Antibody variants against the MPN domain of Rcas_0037

The target was the MPN domain of the UPF0758 protein Rcas_0037 from Roseiflexus castenholzii: QIRSPTDAAQLMQIEMSHLDQEQLRAICLDTKNRVQKIQTVYVGSLNASMVRIGEVFKEAIRLNSASIIVVHNHPSGDPTPSPEDIVVTRQMIEAGRLLDIDVLDHLVIGNGRFVSMRERGLA

The starting binder was an antibody Fv: VH: EVQLVESGGGLVQPGGSLRLSCAASGFTFSINRMNWVRQAPGKGLEWVGQIRRKLKSYTTHYAESVKGRFTISRDDSKNSLYLQMNSLKTEDTAVYYCARERQIPPGLDYWGQGTTVTVSS VL: DIVMTQTPLSLSVTPGQPASISCKSSQSFFGYYSQMKLNWVLQKPGQSPQRLIYEVSKRSSGVPDRFSGSGSGTDFTLKISRVEAEDVGVYYCMQSGIVFTFGQGTKLEIK

This is the structural model for those sequences.
């Protein structure tokens, strides 16, 4: 059960902190915030790729998920969100509104640290 | 300008039925979750129920106090929300509001003016 | 199910003075994602309810900065730094989940 950004980061930290490329993953959640699936959505630089927004929700739609949390890593180890990360986050939130699937947060994973876009007021 | 206008309230005897309507305008109705909230005379607000949009198969959720007696439906082609109330009790006496729900941020951001339902013998 | 308990239920305030309203939930909002669903709603006399505060502390559009929200866990607070005549009404805390729950309301009056 995912109740906070720390819960989501602890779940993802081991796999994602050592990656040598950016990956974006979606954690699909049920109505009680239990994990239904963790889907790797995108590998590569996270910028405003229109194709990747649709893929973020593909499994959530198939599973009839209540919500998702989006997570990506910075290979540099610095979890500071880029301007592009902020833009993509807002696009995903709007797409979620249109699809009736809540985007609870977007986390950026660094080396031993993370940033929640929602806690930082960035989204 | 967002508007929500409730109608269909009136006087009904216990055990009776009544159907409330809510006409929506000024926003894209079909992509929003919708809710009913009621307020008994001199009392606070009480959530009645919610209906999701077509994409979620119009799934509904209800407060325990009305479950099995009330049915929420919607007609997206008419921008309208409905509340079918059956087996009415005196404690169902209230002003009934329809409300638009936002998912981000979560909550009810626009409310109608309400329609009054009185259940008495 | 969650019960939201407000104190006080009635509050009489001299204009210009501060006001504080407490909302206590029967279950803890563990973690940030549950707290994001805590709202404050204002119903002015003769009017429909309107959203005042969302996500514990964020003001809705058009809400003056004299209103502030705070809290975590089970305890949440709405503060008005300097009450004005237009602030009269009934204030409700509300949680929005699968089931929506309101507090009993706090009636604010000008003394």
């Amino acid at each position: 059960q995912i109740r906070s950004p720390t819960d989501a980061a602890q779940l993802m930290q081991i796999e994602m902190s050592h990656l040598d490329q950016e990956q974006l993953r979606a954690i699909c959640l049920d109505t009680k915030n239990r994990v239904q699936k963790i889907q790797t959505v995108y590998v590569g630089s996270l910028n405003a790729s229109m194709v990747r927004i649709g893929e973020v929700f593909k499994e959530a739609i198939r599973l009839n998920s209540a919500s998702i949390i989006v997570v990506h890593n910075h290979p540099s180890g610095d979890p500071t969100p880029s301007p592009e990360d902020i833009v993509v986050t807002r696009q995903m939130i709007e797409a979620g509104r249109l699809l009736d699937i809540d985007v609870l947060d977007h986390l950026v994973i660094g080396n031993g640290r993370f940033v929640s876009m929602r806690e930082r007021g960035l989204a | 300008e967002v508007q929500l206008v409730e109608s269909g309230g009136g006087l009904v005897q216990p055990g009776g039925s009544l159907r409330l309507s809510c006409a929506a305008s000024g926003f894209t109705f079909s992509i929003n979750r919708m809710n009913w909230v009621r307020q008994a005379p001199g009392k606070g607000l009480e959530w009645v129920g919610q209906i999701r949009r077509k994409l979620k198969s119009y799934t509904t959720h209800y407060a325990e106090s009305v479950k099995g007696r009330f049915t929420i439906s919607r007609d997206d082609s008419k921008n309208s929300l409905y509340l079918q109330m059956n087996s009415l009790k005196t404690e169902d006496t209230a002003v009934y509001y329809c409300a638009r729900e936002r998912q981000i941020p979560p909550g009810l951001d626009y409310w109608g003016q309400g329609t009054t339902v009185t259940v008495s013998s | 199910d969650i019960v939201m308990t407000q104190t006080p239920l009635s509050l009489s305030v001299t204009p210009g003075q501060p006001a504080s309203i407490s909302c206590k939930s029967s279950q803890s909002f563990f973690g940030y994602y549950s707290q994001m669903k805590l709202n404050w709603v204002l119903q002015k006399p003769g009017q429909s309810p309107q959203r005042l505060i969302y996500e514990v502390s964020k003001r809705s559009s058009g809400v003056p900065d004299r209103f502030s929200g705070s809290g975590s866990g089970t305890d949440f607070t709405l503060k008005i730094s300097r009450v004005e005549a237009e602030d009269v009404g009934v204030y409700y805390c509300m949680q929005s989940g699968i089931v929506f729950t309101f507090g009993q309301g706090t009636k604010l009056e000008i003394k």

Residues are numbered sequentially along each chain, not by an antibody convention. All structures, and every judgment of a change's effect on binding, came from computation rather than measurement.

The site had two main parts. The heavy-chain loops covered the target helix bearing Arg97, Leu98 and Leu99, the following loop with Asp100 and Asp102, and nearby Asn64 and Ser65. The light chain lay mainly against target Ile2 to Pro5 and the helical residues Arg118 and Glu119. Each variant was compared with the reference, the best design so far, which at first was the starting Fv.

1. Heavy-chain R33F was predicted to impair binding. In CDR-H1, Arg33 had formed salt bridges with target Asp100 and Asp102, which an uncharged phenyl ring cannot make. Loss of charge pairing was the likely cause, although the variant could not be placed reliably on the target.

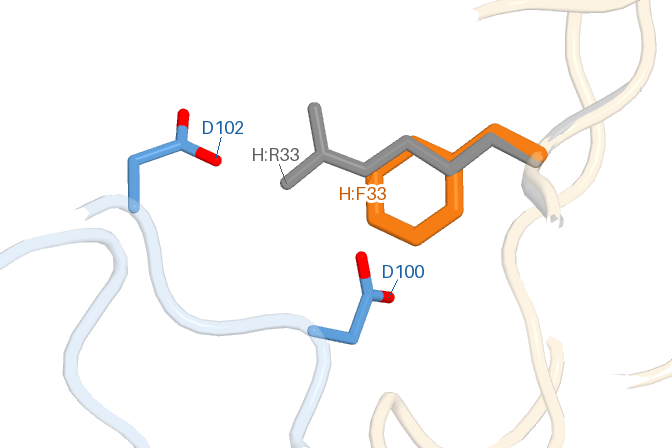
Heavy-chain R33F is overlaid on the reference pose, with the old side chain in gray, the new one in orange, and target Asp100 and Asp102 in blue. Throughout, dashed lines are the polar contacts of just the one model drawn; only those that persist from model to model count as bonds in the text.

2. Heavy-chain L55A was expected to enhance affinity and became the reference. This CDR-H2 residue rested against target Leu99 both before and after. Nearby, heavy-chain Arg53 exchanged a hydrogen bond to the target Leu98 backbone for a salt bridge and a backbone hydrogen bond with Asp100, while light-chain Tyr33 lost contact with target Leu104. The smaller side chain may have let CDR-H2 settle against the acidic loop.

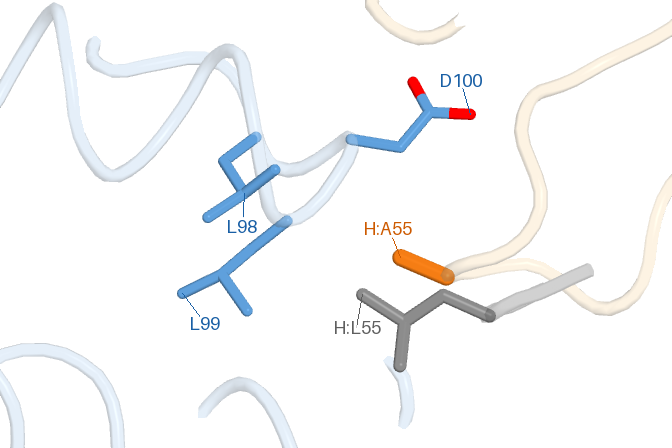
Heavy-chain L55A is shown with target Leu98, Leu99 and Asp100.

3. With heavy-chain A55F, the modelled interface deteriorated. The ring reached target Ile61 as well as Leu99, but the antibody shifted. Despite new hydrogen bonds to target Asn64 and Leu98, heavy-chain Arg33 lost its bridge to target Asp102, and heavy-chain Arg53 lost hydrogen bonds to target Arg97 and Asp100. Bulk here apparently displaced more useful contacts, and Ala55 stayed.

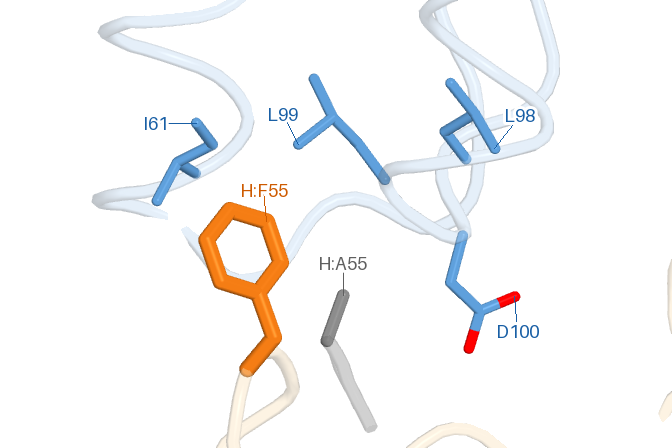
Heavy-chain A55F is shown with target Ile61, Leu98, Leu99 and Asp100.

4. Light-chain F30D was predicted to improve binding and was carried forward. The CDR-L1 phenylalanine had lain against target Arg3. Aspartate preserved that contact and added a salt bridge, suggesting that an opposite charge suited this arginine better than an aromatic face.

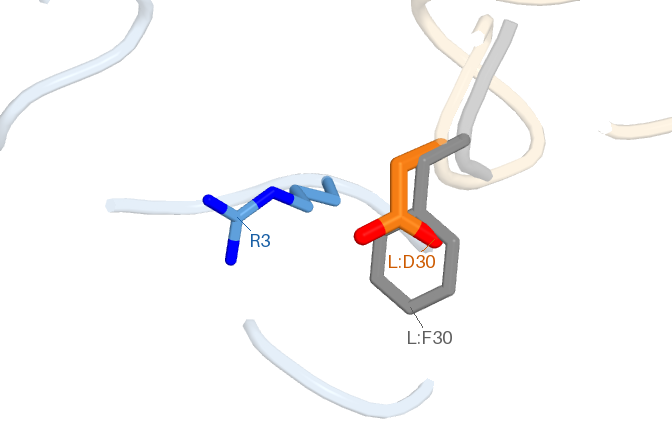
Light-chain F30D is shown beside target Arg3.

5. Light-chain I98L left predicted binding essentially unchanged and was not kept. Isoleucine in CDR-L3 had touched target Thr31, whereas its differently branched isomer found no lasting partner. That contact probably contributed little.

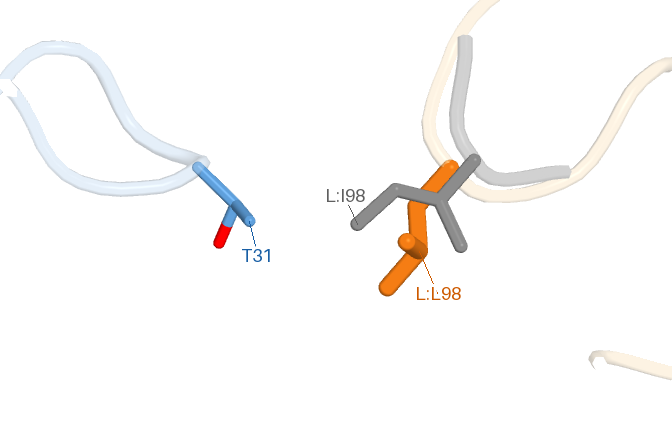
Light-chain I98L is shown beside target Thr31.

6. Heavy-chain I31D was expected to reduce affinity. The CDR-H1 isoleucine had packed against target Arg97 and Leu98, which aspartate only grazed. Despite the nearby positive charge, no salt bridge formed, so this position seemed better served by nonpolar contact with the helix.

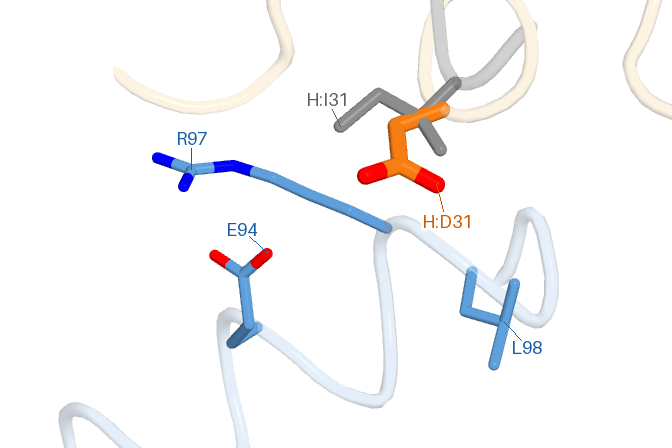
Heavy-chain I31D is shown with target Glu94, Arg97 and Leu98.

7. The replacement R33S in the heavy chain was predicted to impair binding severely. Short, neutral serine kept no stable contact, forfeiting the bridges to target Asp100 and Asp102. Heavy-chain Arg52 also lost its bonds to target Asp100. New contacts, including a bridge from heavy-chain Lys56 to that aspartate, evidently did not compensate.

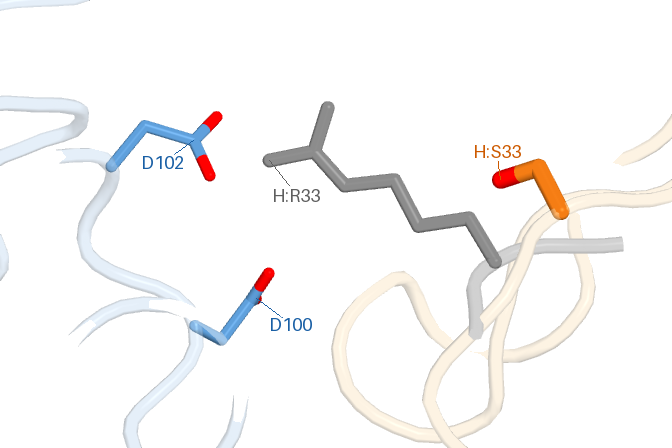
Heavy-chain R33S is shown with target Asp100 and Asp102.

8. Light-chain Y32R made the modelled interface deteriorate. The backbone of this CDR-L1 residue still hydrogen-bonded to that of target Arg3. However, tyrosine's packing against target Pro5 and Glu119 disappeared, as did its hydrogen bond to the target Arg118 backbone. A flexible cation was probably a poor substitute for a ring in a region already flanked by arginines.

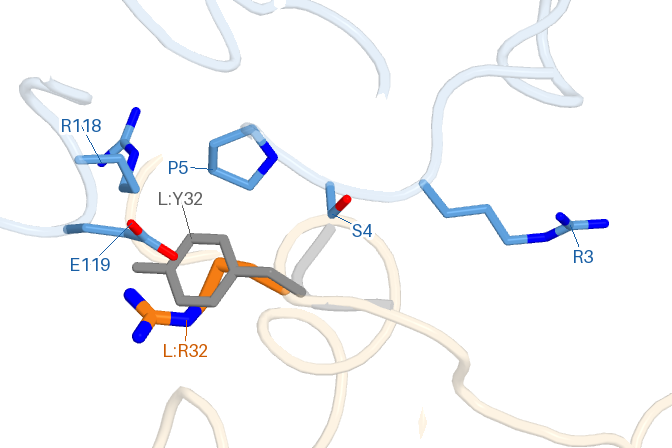
Light-chain Y32R is shown with target Arg3, Pro5, Arg118 and Glu119.

9. Heavy-chain R52E was expected to reduce affinity sharply. Arg52 in CDR-H2 had held target Asp100 through packing, a salt bridge and a hydrogen bond to its backbone. Glutamate made no persistent contact, and heavy-chain Arg33 lost its salt bridges too. Repulsion from the acidic loop may have unsettled the surrounding network.

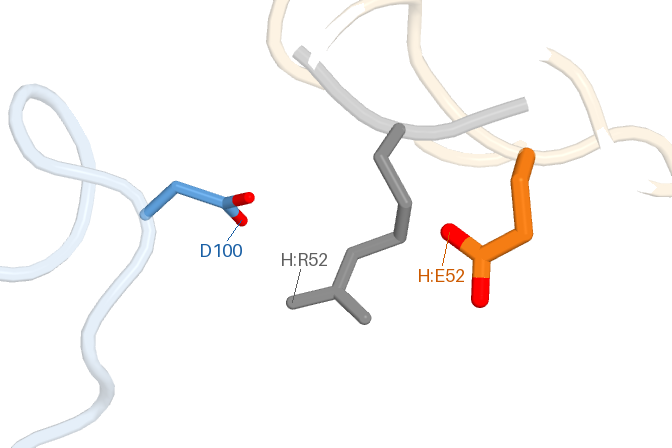
Heavy-chain R52E is shown beside target Asp100.

10. For heavy-chain R33H, predicted binding was greatly impaired. No dependable bound arrangement emerged, so the new contacts were unknown. Histidine is shorter than arginine and mostly neutral; like phenylalanine and serine, it presumably could not replace the charge pairing with target Asp100 and Asp102.

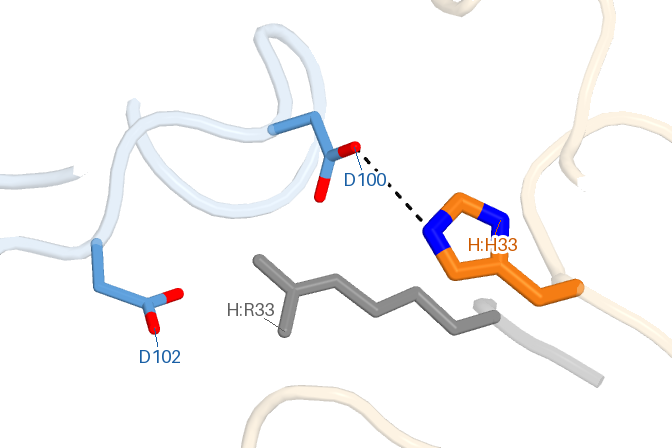
Heavy-chain R33H is shown with target Asp100 and Asp102.

11. With heavy-chain R102E, the modelled interface improved, and this variant became the reference. The CDR-H3 arginine had placed a positive charge close to target Arg97. Glutamate formed a salt bridge there, plausibly turning repulsion into attraction. Light-chain Tyr32 also gained contact with target Ser4.

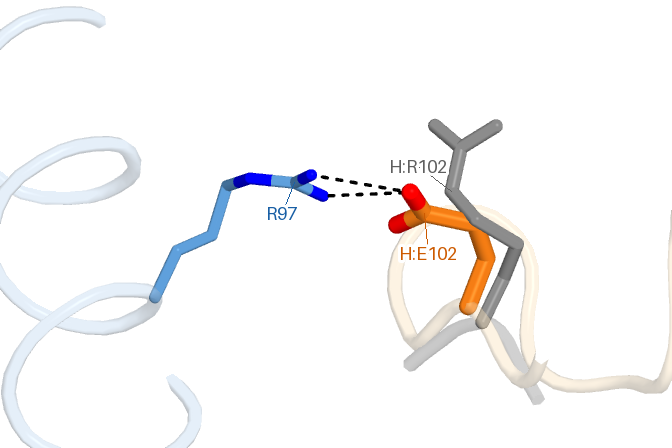
Heavy-chain R102E is shown beside target Arg97.

12. Heavy-chain E102G was predicted to impair binding. Removing the side chain removed the bridge to target Arg97, and light-chain Tyr32 no longer touched target Ser4. Heavy-chain Gln103 now packed against target Arg97, apparently an inadequate substitute. Glycine may also have loosened the loop.

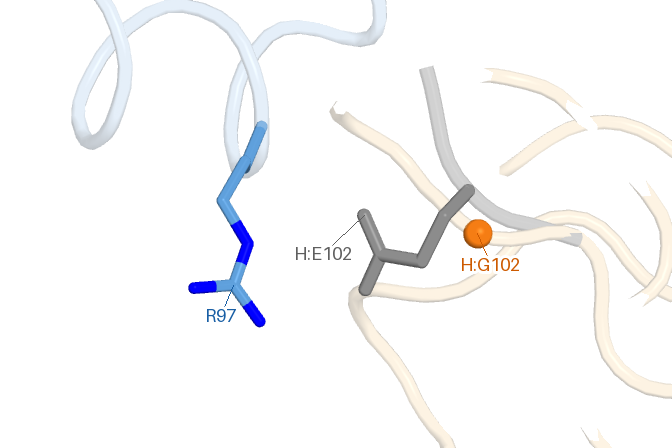
Heavy-chain E102G is shown beside target Arg97.

13. Light-chain Y32K was expected to reduce affinity greatly. Tyrosine had packed against target Ser4, Pro5 and Glu119 and bonded to the Arg118 backbone, but the lysine model was too uncertain to assign contacts. Together with Y32R, the result suggested that this surface preferred an aromatic ring to a long basic side chain.

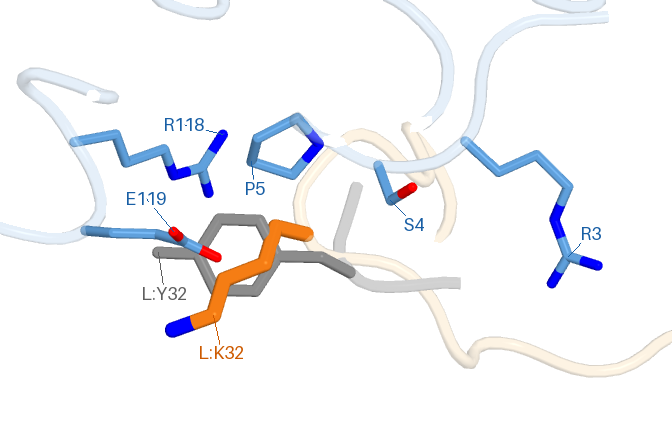
Light-chain Y32K is shown with target Arg3, Ser4, Pro5, Arg118 and Glu119.

14. After heavy-chain K56N, the modelled interface deteriorated markedly. The CDR-H2 lysine had spanned two target loops, touching Asn64 and Asp100 and hydrogen-bonding to the backbones of Ser65 and Asp100. Asparagine kept only the packing against Asp100, probably for lack of reach. Other losses included the bridge from heavy-chain Arg33 to target Asp102.

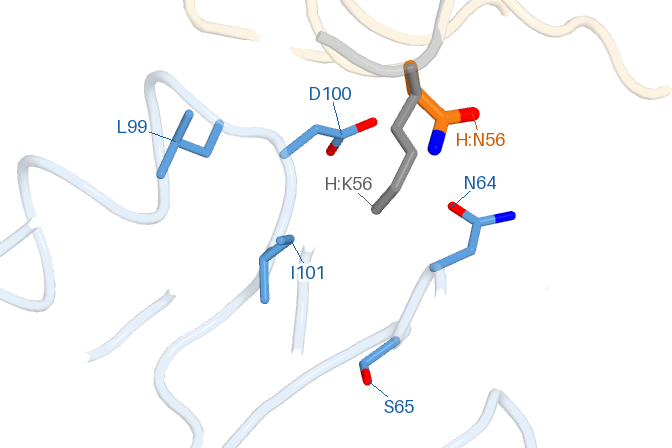
Heavy-chain K56N is shown with target Asn64, Ser65 and Asp100.

15. Light-chain G31A was predicted to impair binding severely. In CDR-L1, alanine pressed against target Arg3, which glycine had scarcely reached, and light-chain Tyr32 gained a hydrogen bond to the target Glu119 backbone. Yet heavy-chain Arg33 lost its bridge to target Asp102, and heavy-chain Arg53 lost contacts with target Arg97 and Asp100. The local contacts did not explain the outcome; the added methyl group may have altered the loop's shape or the antibody's seating.

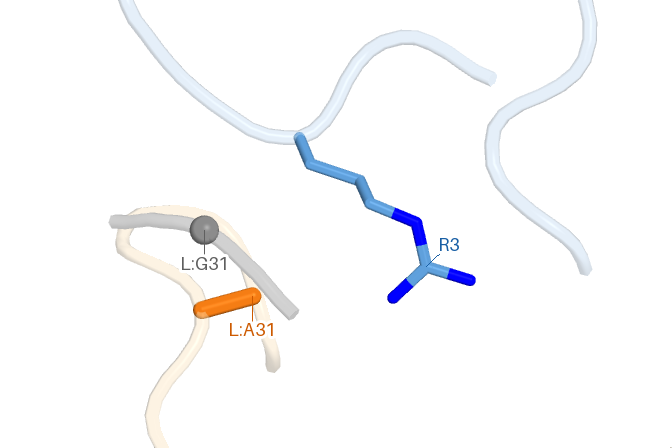
Light-chain G31A is shown beside target Arg3.

16. Heavy-chain E102Q was expected to reduce affinity, so Glu102 remained. Glutamine did not maintain contact with target Arg97. Heavy-chain Gln103 gained a hydrogen bond to target Asp102, while heavy-chain Ile104 lost contact with target Ile93. Because glutamine closely matches glutamate in size, the comparison pointed to negative charge as the useful property.

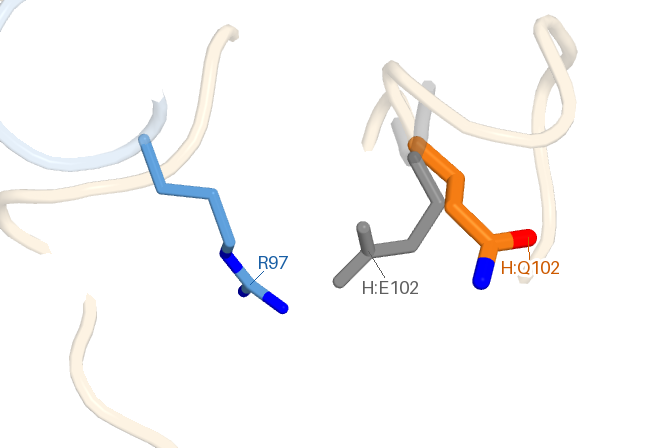
Heavy-chain E102Q is shown beside target Arg97.

The best design combined heavy-chain L55A+R102E with light-chain F30D. Its interface was modelled with confidence, and it was predicted to bind far better than the starting Fv.

Its sequence was: VH: EVQLVESGGGLVQPGGSLRLSCAASGFTFSINRMNWVRQAPGKGLEWVGQIRRKAKSYTTHYAESVKGRFTISRDDSKNSLYLQMNSLKTEDTAVYYCAREEQIPPGLDYWGQGTTVTVSS VL: DIVMTQTPLSLSVTPGQPASISCKSSQSFDGYYSQMKLNWVLQKPGQSPQRLIYEVSKRSSGVPDRFSGSGSGTDFTLKISRVEAEDVGVYYCMQSGIVFTFGQGTKLEIK

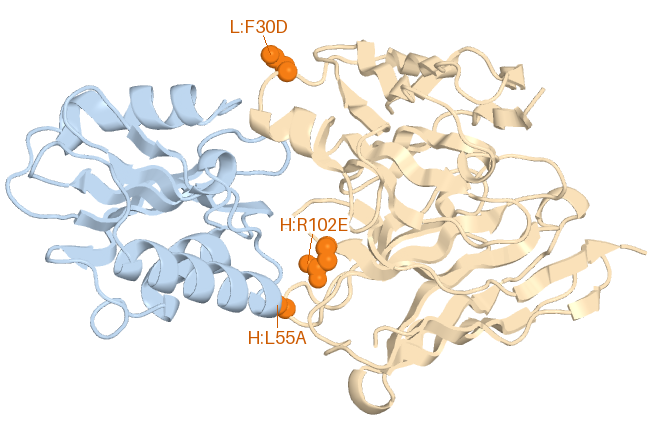
The final complex is shown with the target in pale blue, the antibody in pale orange, and the side chains of heavy-chain L55A+R102E and light-chain F30D as orange spheres.

Overall, the predictions favored charges matched to each part of the site. Long basic side chains at heavy-chain positions 33, 52, 53 and 56 surrounded target Asp100, with heavy-chain Arg33 also reaching target Asp102. Acidic residues were preferred where they could pair with a target arginine: heavy-chain Glu102 with Arg97, and light-chain Asp30 with Arg3.

For shape, the models favored nonpolar heavy-chain Ile31, aromatic light-chain Tyr32, and the small residues heavy-chain Ala55 and light-chain Gly31. Light-chain Tyr33 made extensive contacts but was never varied, and light-chain position 98 tolerated leucine. The predictions argued against removing the positive charges around the acidic loop, placing a basic residue at light-chain 32 or heavy-chain 102, and enlarging the small residues, where extra local contact came with losses elsewhere.